User: How can an antibody grip a surface where oily helices and loops sit beside polar and charged side chains? The target is a bacterial glycosyltransferase subfamily 4-like N-terminal domain-containing protein.

Target: MNVGIDISQVVYEGTGVGRYVREMVKQIIQLDTNNTYVLFGSSLRQRNKLETFCDEVKNSNPSVKTVIISLPPTILDWLWNILHIIPIPWFTGPLDVFWSSDWTQPPLGKGVRGITTIHDVSFLHYPESFDKTIISVQNHRLKWAKRECQHFLCDSEATKRDAEKLLHIDPSRLSVIYPGYSSALNT

Starting antibody Fv: VH: EVKLVESGGGLVQPGGSRKLSCAASGFTFDEDVMAWVRQAPGKGPEWVAFILNFINITYYADTVTGRFTISRENAKNTLYLEMSSLRSEDTAMYYCARIEADYELLGGMRYWGQGTSVTVSS VL: DVVMTQTPLSLPVSLGDQASISCRSSQSFDDPDDALYIHWYLQKPGQSPKLLIYKLSNRFSGVPDRFSGSGSGTDFTLKISRVEAEDLGVYFCSQAVQHPITFGGGTKLEIK

Predicted starting complex, target first:
Amino acid sequence: MNVGIDISQVVYEGTGVGRYVREMVKQIIQLDTNNTYVLFGSSLRQRNKLETFCDEVKNSNPSVKTVIISLPPTILDWLWNILHIIPIPWFTGPLDVFWSSDWTQPPLGKGVRGITTIHDVSFLHYPESFDKTIISVQNHRLKWAKRECQHFLCDSEATKRDAEKLLHIDPSRLSVIYPGYSSALNT
Amino acid sequence: EVKLVESGGGLVQPGGSRKLSCAASGFTFDEDVMAWVRQAPGKGPEWVAFILNFINITYYADTVTGRFTISRENAKNTLYLEMSSLRSEDTAMYYCARIEADYELLGGMRYWGQGTSVTVSS
Amino acid sequence: DVVMTQTPLSLPVSLGDQASISCRSSQSFDDPDDALYIHWYLQKPGQSPKLLIYKLSNRFSGVPDRFSGSGSGTDFTLKISRVEAEDLGVYFCSQAVQHPITFGGGTKLEIK
């Protein structure tokens, strides 16, 4: 299968989300020889961090394809989470599966299966403690993700319970996955 | 200062072709999102097309898809709109504009050119 | 496509009057917590549109505080507390929430 992964969040060094994406991608690429991988990343100001990460991955697995673009997250939020136009294969080429970040949900295109990660739903528990921009982005992104993604990956059992209770996602579409849990990614 | 100047308009017969230009200055052209917007006489503006400057990805309104082509020439800081199979409903003032990349201004256009008029008439 | 319907089409005023311009969308844009990318533009005679209000209620840089935007649901309003001669022209609302971006047909603010 052709599997696309949004690695844009690796630019947030020192964060839990950045570490999660970085470690998950490295582990998948090392362990799975049955699929073809396309790493997609976008950053206007931190493109060099995407390039450094992609070089690291390619050194360990030269068959990985990478696509790095310089669109800021604001434009991608507008195009993908709000307007919901310009499907991800326009950037990556043909895909069978796309694993989107927890910030944007692109239209997937015909025949592409969607997977996304939910790292944290604190904005649903304590909305008054969050920037309204963060809440708006997540609400628009999750609206599309709930309609279009077949499966949701959670980085903890607590997040999985919250996704079921607060986002109303069927538990059969939820899995807990973290670095070292590669068998779930092969399904 | 940001400056956008359109040219290439004029009178065209139905079924004809026309190429519009937009000369840009005062910003980093290769990293912007640029658009064409048209305005028929006495009507509101209508979005026509945009281009993602860095990667040359283009997107069109349904009313012009297959007939119009947006493009750019980075060496000249110039945006183009090639129009073919023109119809009377394509008669409008044509503007180029820059799409704002700010969470507060999403889809807003603060920089517009002066416009170039295209009239499709037999 | 989302149709943005402006009323009135023409709004004659005296200088110093309050003016109110309505813009109605043909459908709600999203869930109740949507960001409302409703923008307002002013087009003076012989000029291109200029951004006036962004994201429903925020004045763009250099726009006088006599301009205010508001709204909810499908109904959006631009108000001018004291009309000045420089405010005359055609006002357009726009939505950048659903593809494609659409504009209202315009409201002409003119002297009685």

Reply: It must bury the oily groups without stranding charges away from water. All structures and outcomes here come from computer prediction, not measurement. Numbering runs sequentially along each chain.

User: What does heavy-chain p.Gly107Met do?

Reply: It gives a poorer predicted binder. This CDR-H3 glycine grazes target Trp78, while methionine reaches Trp78, Ile82 and Leu83. However, backbone hydrogen bonds to target Thr74 and Trp78 disappear, suggesting that the bulk displaces neighboring loops.

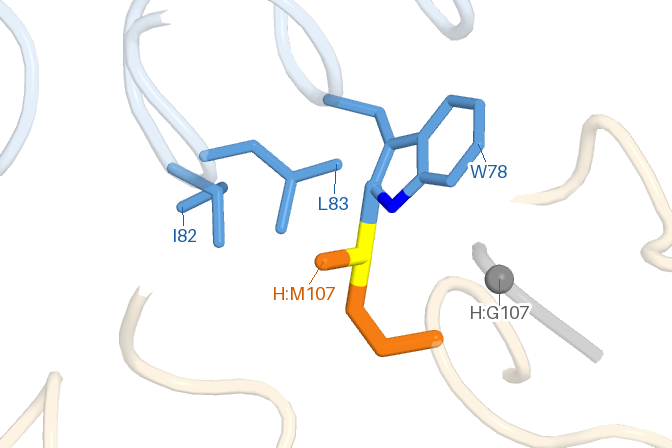
Heavy-chain p.Gly107Met near Trp78, Ile82 and Leu83, with the old side chain gray, the new orange and target residues blue. Here and below, any dashes link polar atoms that lie close in one sampled model; only those that persist from model to model count as bonds in the text.

User: And heavy-chain p.Phe50Tyr with light-chain p.Asp30Glu?

Reply: Predicted affinity is essentially unchanged. In CDR-H2, the ring trades target Leu79, Ile85 and Ile86 for Trp78. In CDR-L1, glutamate adds a backbone hydrogen bond to target Lys143 and a salt bridge to Arg147. The starting sequence stays.

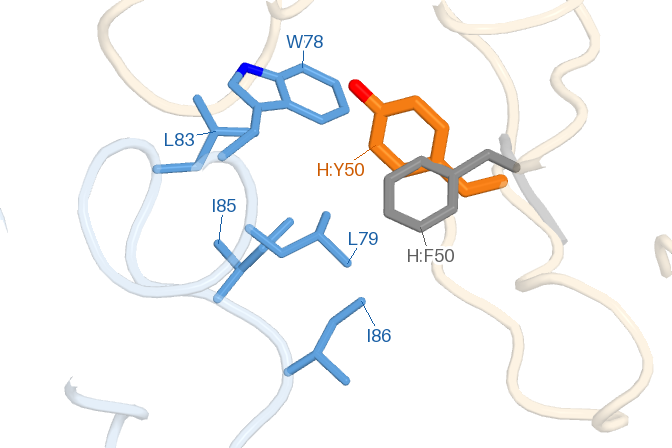
Heavy-chain p.Phe50Tyr with target Trp78, Leu79, Ile85 and Ile86.

User: What about light-chain p.Ala96Ile and p.Val97Ala?

Reply: The pair ranks higher and becomes the working design. In CDR-L3, Ile96 keeps the backbone hydrogen bond to target Trp78 and also nestles against that residue. Position 97 only skims target Ile82 and Leu83 either way. Covering tryptophan plausibly helps, though neither change is isolated.

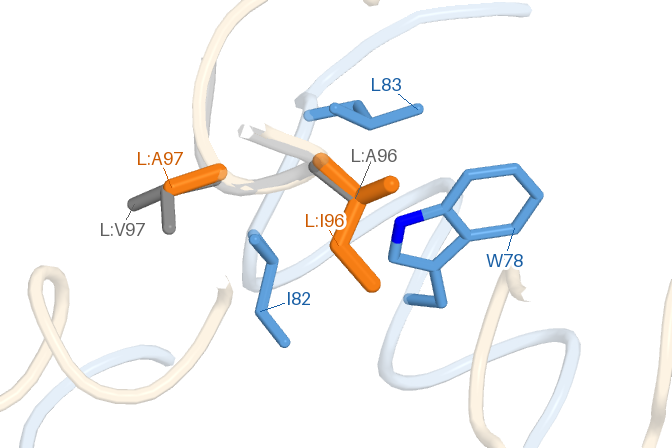
Light-chain p.Ala96Ile and p.Val97Ala with target Trp78, Ile82 and Leu83.

User: Heavy-chain p.Glu31Arg with p.Phe50Ala?

Reply: Predicted affinity is far lower, and no reliable arrangement of the complex emerges. Previously, Glu31 in CDR-H1 touches target Leu44, and Phe50 touches target Ile85. Arginine might repel target Arg45, and removing the ring could leave a cavity.

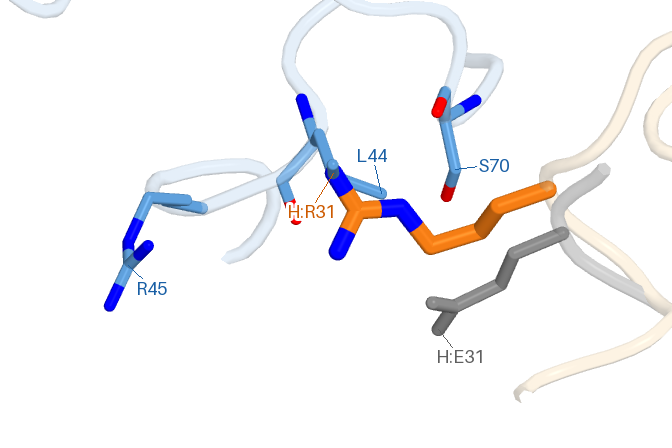
Heavy-chain p.Glu31Arg, overlaid on the earlier pose, with target Leu44, Arg45 and Ser70.

User: How do heavy-chain p.Asn53Pro and p.Tyr103Glu fare?

Reply: They rank about level and are not kept. Proline gains contact with target Leu71. In CDR-H3, glutamate gives up target Thr74 and hydrogen-bonds to Thr133, but approaches the negative Asp131, so gains and costs may cancel.

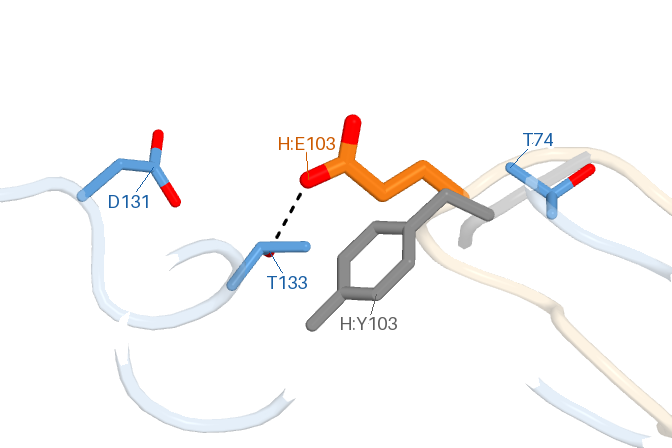
Heavy-chain p.Tyr103Glu with target Thr74, Asp131 and Thr133.

User: Heavy-chain p.Gly107Asp with light-chain p.Ala97Arg?

Reply: These are computed to be unfavorable. Aspartate finds no stable partner. Arginine hydrogen-bonds to the backbone of target Ile82 but brings positive charge near Lys143. Heavy-chain Ala101 again loses its bond to target Thr74, hinting that position 107 has little room.

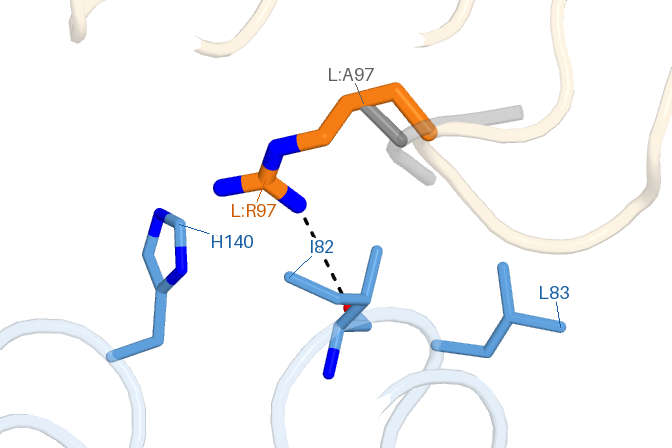
Light-chain p.Ala97Arg with target Ile82, Leu83 and His140.

User: Consider heavy-chain p.Phe50Trp and light-chain p.Tyr37Glu.

Reply: They are expected to reduce affinity. Tryptophan keeps target Ile85 and adds Leu79, but glutamate in CDR-L1 abandons the tyrosine's contact with target Ile82. A carboxylate is poorly suited to covering isoleucine, although the larger ring may also contribute.

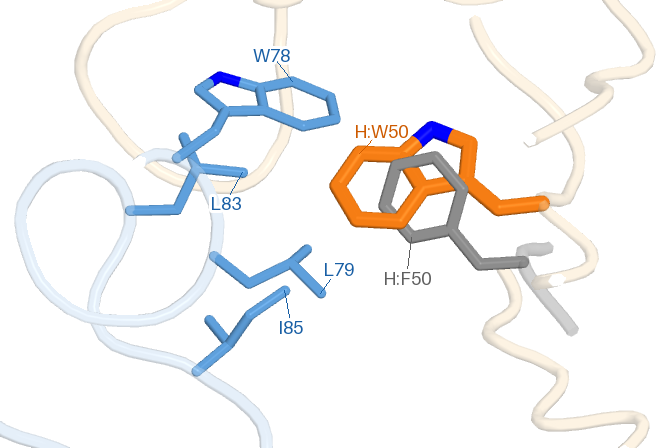
Heavy-chain p.Phe50Trp with target Trp78, Leu79, Leu83 and Ile85.

User: And heavy-chain p.Tyr103Gln with light-chain p.Tyr37Ser?

Reply: This design ranks lower. Glutamine preserves contact with target Thr74 and Thr133, whereas serine falls short of Ile82. Losing Tyr37 is common to this design and the previous one, which suggests its ring matters.

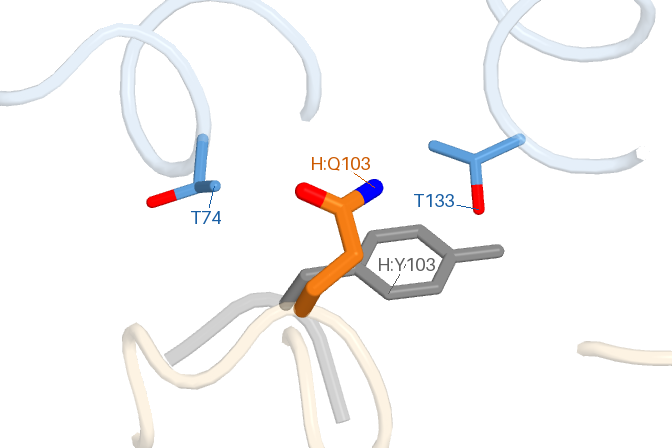
Heavy-chain p.Tyr103Gln with target Thr74 and Thr133.

User: What of heavy-chain p.Ile55Tyr and p.Leu106Arg?

Reply: Predicted affinity holds about steady, so neither is adopted. Tyr55 keeps target Ile69, loses Phe91 and bonds to the Ile68 backbone. Arg106 replaces leucine's packing against target Thr74 and Trp78 with bonds to Asp77, Trp78 and Ser136. Light-chain contacts with target Trp78 and Ile82 are lost, perhaps offsetting these gains.

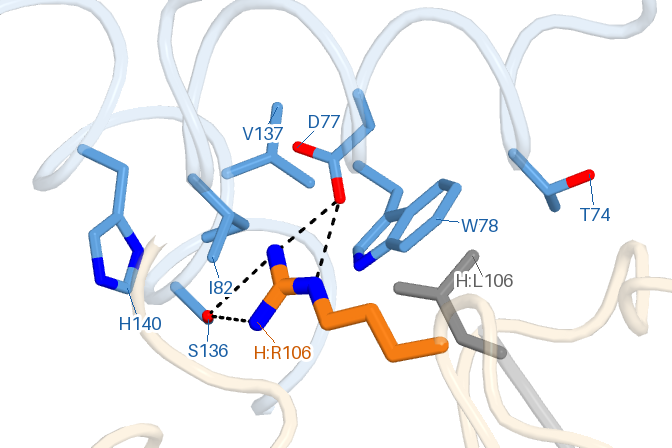
Heavy-chain p.Leu106Arg with target Thr74, Asp77, Trp78, Ile82 and Ser136.

User: Heavy-chain p.Ile55Arg alone?

Reply: It makes a better predicted binder and joins the working design. Isoleucine lies against target Ile69 and Phe91, yet arginine has no lasting partner, so its own contacts do not explain the gain. The loops may settle differently: heavy-chain Glu31 now pairs with target Arg45, Leu52 meets target Ile86, and Asn53 bonds to the target's Ser70 backbone.

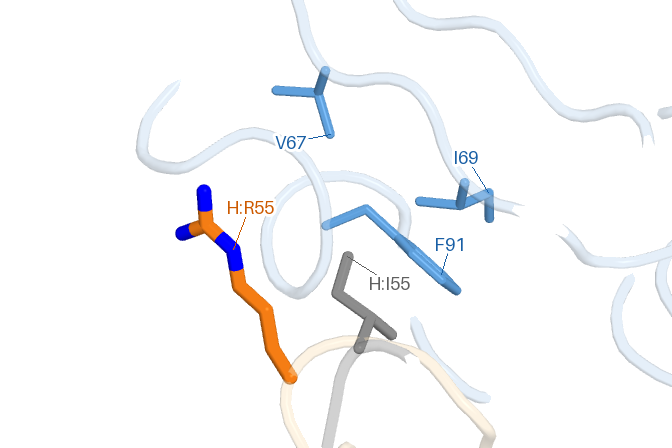
Heavy-chain p.Ile55Arg with target Val67, Ile69 and Phe91.

User: Heavy-chain p.Tyr103Glu with p.Gly108Val?

Reply: Together they are expected to enhance affinity, and both carry forward. Glutamate exchanges tyrosine's broad contacts, including target Thr74, Asp77 and Trp103, for a hydrogen bond and contact with Thr133. Position 108 stays clear of the target, though valine might stiffen CDR-H3. The same glutamate appears earlier in a design that ranks level, so it cannot take sole credit.

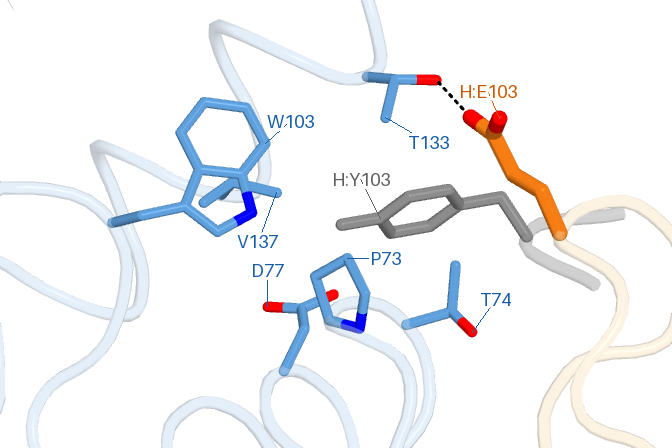
Heavy-chain p.Tyr103Glu with target Thr74, Asp77, Trp103 and Thr133.

User: Heavy-chain p.Ile57Arg with light-chain p.Ala97Tyr?

Reply: Predicted affinity is lower. Ile57 in CDR-H2 rests against target Trp90 and Phe91, which arginine only brushes. Tyrosine gains target Ile82, His140 and a hydrogen bond to Lys143. Uncovering the aromatic pair may outweigh those additions.

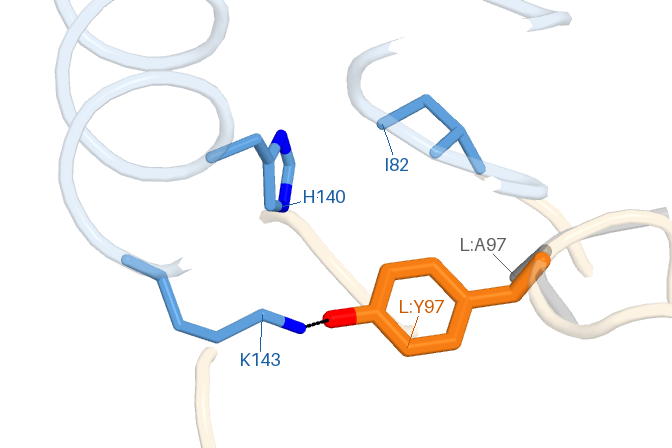
Light-chain p.Ala97Tyr with target Ile82, His140 and Lys143.

User: What about heavy-chain p.Ala101Gly and light-chain p.Ile96Ala?

Reply: The result is a much poorer predicted binder. Both backbone hydrogen bonds, to target Thr74 and Trp78, survive, and Ala96 still touches Trp78, but glycine loses target Ile75. Reduced burial and a floppier CDR-H3 are plausible causes, though the contacts hardly explain so large a drop.

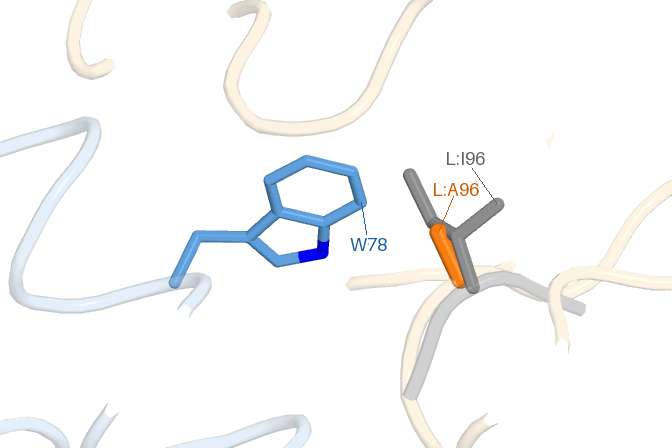
Light-chain p.Ile96Ala with target Trp78.

User: Heavy-chain p.Leu52Tyr with light-chain p.Asp31Tyr?

Reply: The combination is computed to be unfavorable. Tyr52 keeps target Phe91, swaps Ile86 for Leu71 and bonds to the Ser70 backbone, while heavy-chain Asn53 loses that bond. Tyr31 engages target Asn139 and His140, which aspartate scarcely reaches. The added rings may disturb the existing fit.

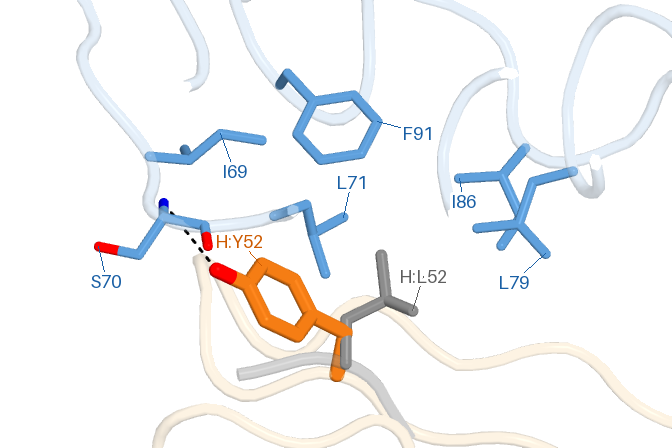
Heavy-chain p.Leu52Tyr with target Ser70, Leu71, Ile86 and Phe91.

User: Light-chain p.Asp30Glu by itself?

Reply: It ranks about the same, and aspartate stays. Either acid forms salt bridges with target Lys143 and Arg147, so the extra length seems unimportant.

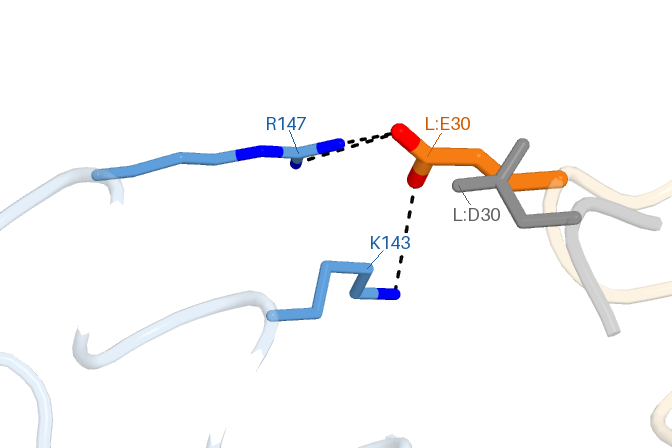
Light-chain p.Asp30Glu with target Lys143 and Arg147.

User: And heavy-chain p.Phe50Gly with p.Leu52Pro?

Reply: This design ranks far lower, with no dependable binding geometry. Phe50 otherwise covers target Trp78 and Ile85, and Leu52 covers target Ile86 and Phe91. Glycine removes that bulk, while proline may distort CDR-H2.

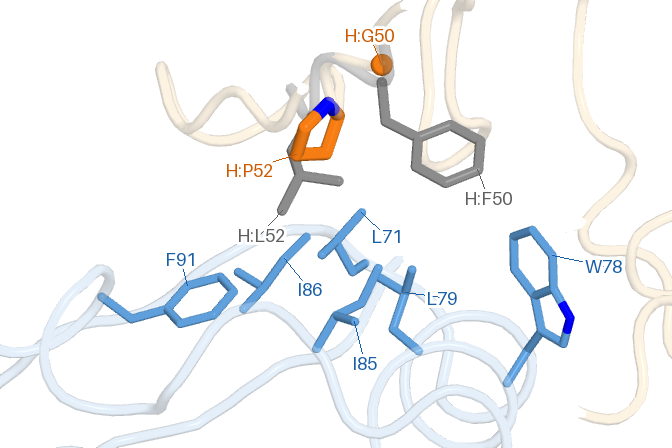
Heavy-chain p.Leu52Pro and p.Phe50Gly, overlaid on the earlier pose, with target Trp78, Ile85, Ile86 and Phe91.

User: Which design is best overall?

Reply: The working design, with heavy-chain p.Ile55Arg, p.Tyr103Glu and p.Gly108Val plus light-chain p.Ala96Ile and p.Val97Ala. It is a far better predicted binder than the start, with a confidently modelled interface.

Its sequence: VH: EVKLVESGGGLVQPGGSRKLSCAASGFTFDEDVMAWVRQAPGKGPEWVAFILNFRNITYYADTVTGRFTISRENAKNTLYLEMSSLRSEDTAMYYCARIEADEELLGVMRYWGQGTSVTVSS VL: DVVMTQTPLSLPVSLGDQASISCRSSQSFDDPDDALYIHWYLQKPGQSPKLLIYKLSNRFSGVPDRFSGSGSGTDFTLKISRVEAEDLGVYFCSQIAQHPITFGGGTKLEIK

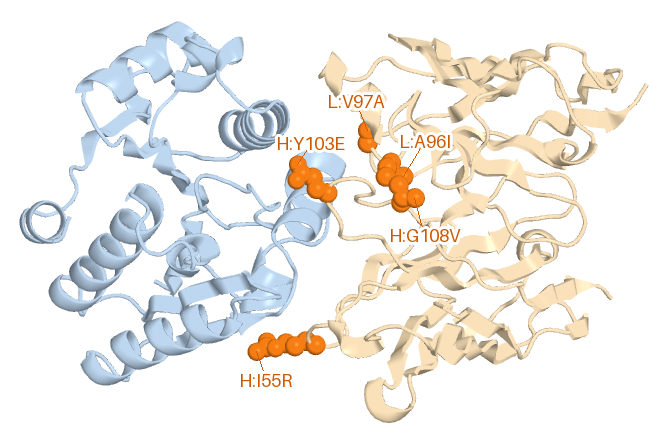
The whole complex, target pale blue and binder pale orange, with side chains that differ from the start as orange spheres.

User: What does this target want from a binder?

Reply: The predictions favor hydrophobic cover over target Ile75, Trp78, Ile82, Ile85, Ile86, Trp90 and Phe91. That means an aromatic at heavy-chain 50 and light-chain 37, branched aliphatics at heavy-chain 52 and 57 and light-chain 96, and alanine at heavy-chain 101, with backbone hydrogen bonds to target Thr74 and Trp78 preserved.

At the rim, acids at heavy-chain 31 and light-chain 30 complement target Arg45, Lys143 and Arg147. Heavy-chain 103 accommodates glutamate, and heavy-chain 55 prefers arginine to isoleucine, apparently indirectly.

The predictions argue against enlarging heavy-chain Gly107, stripping the ring from heavy-chain 50, or replacing central hydrophobic contacts with charges, although most of this evidence comes from paired changes. Extra contacts alone do not reliably raise predicted affinity.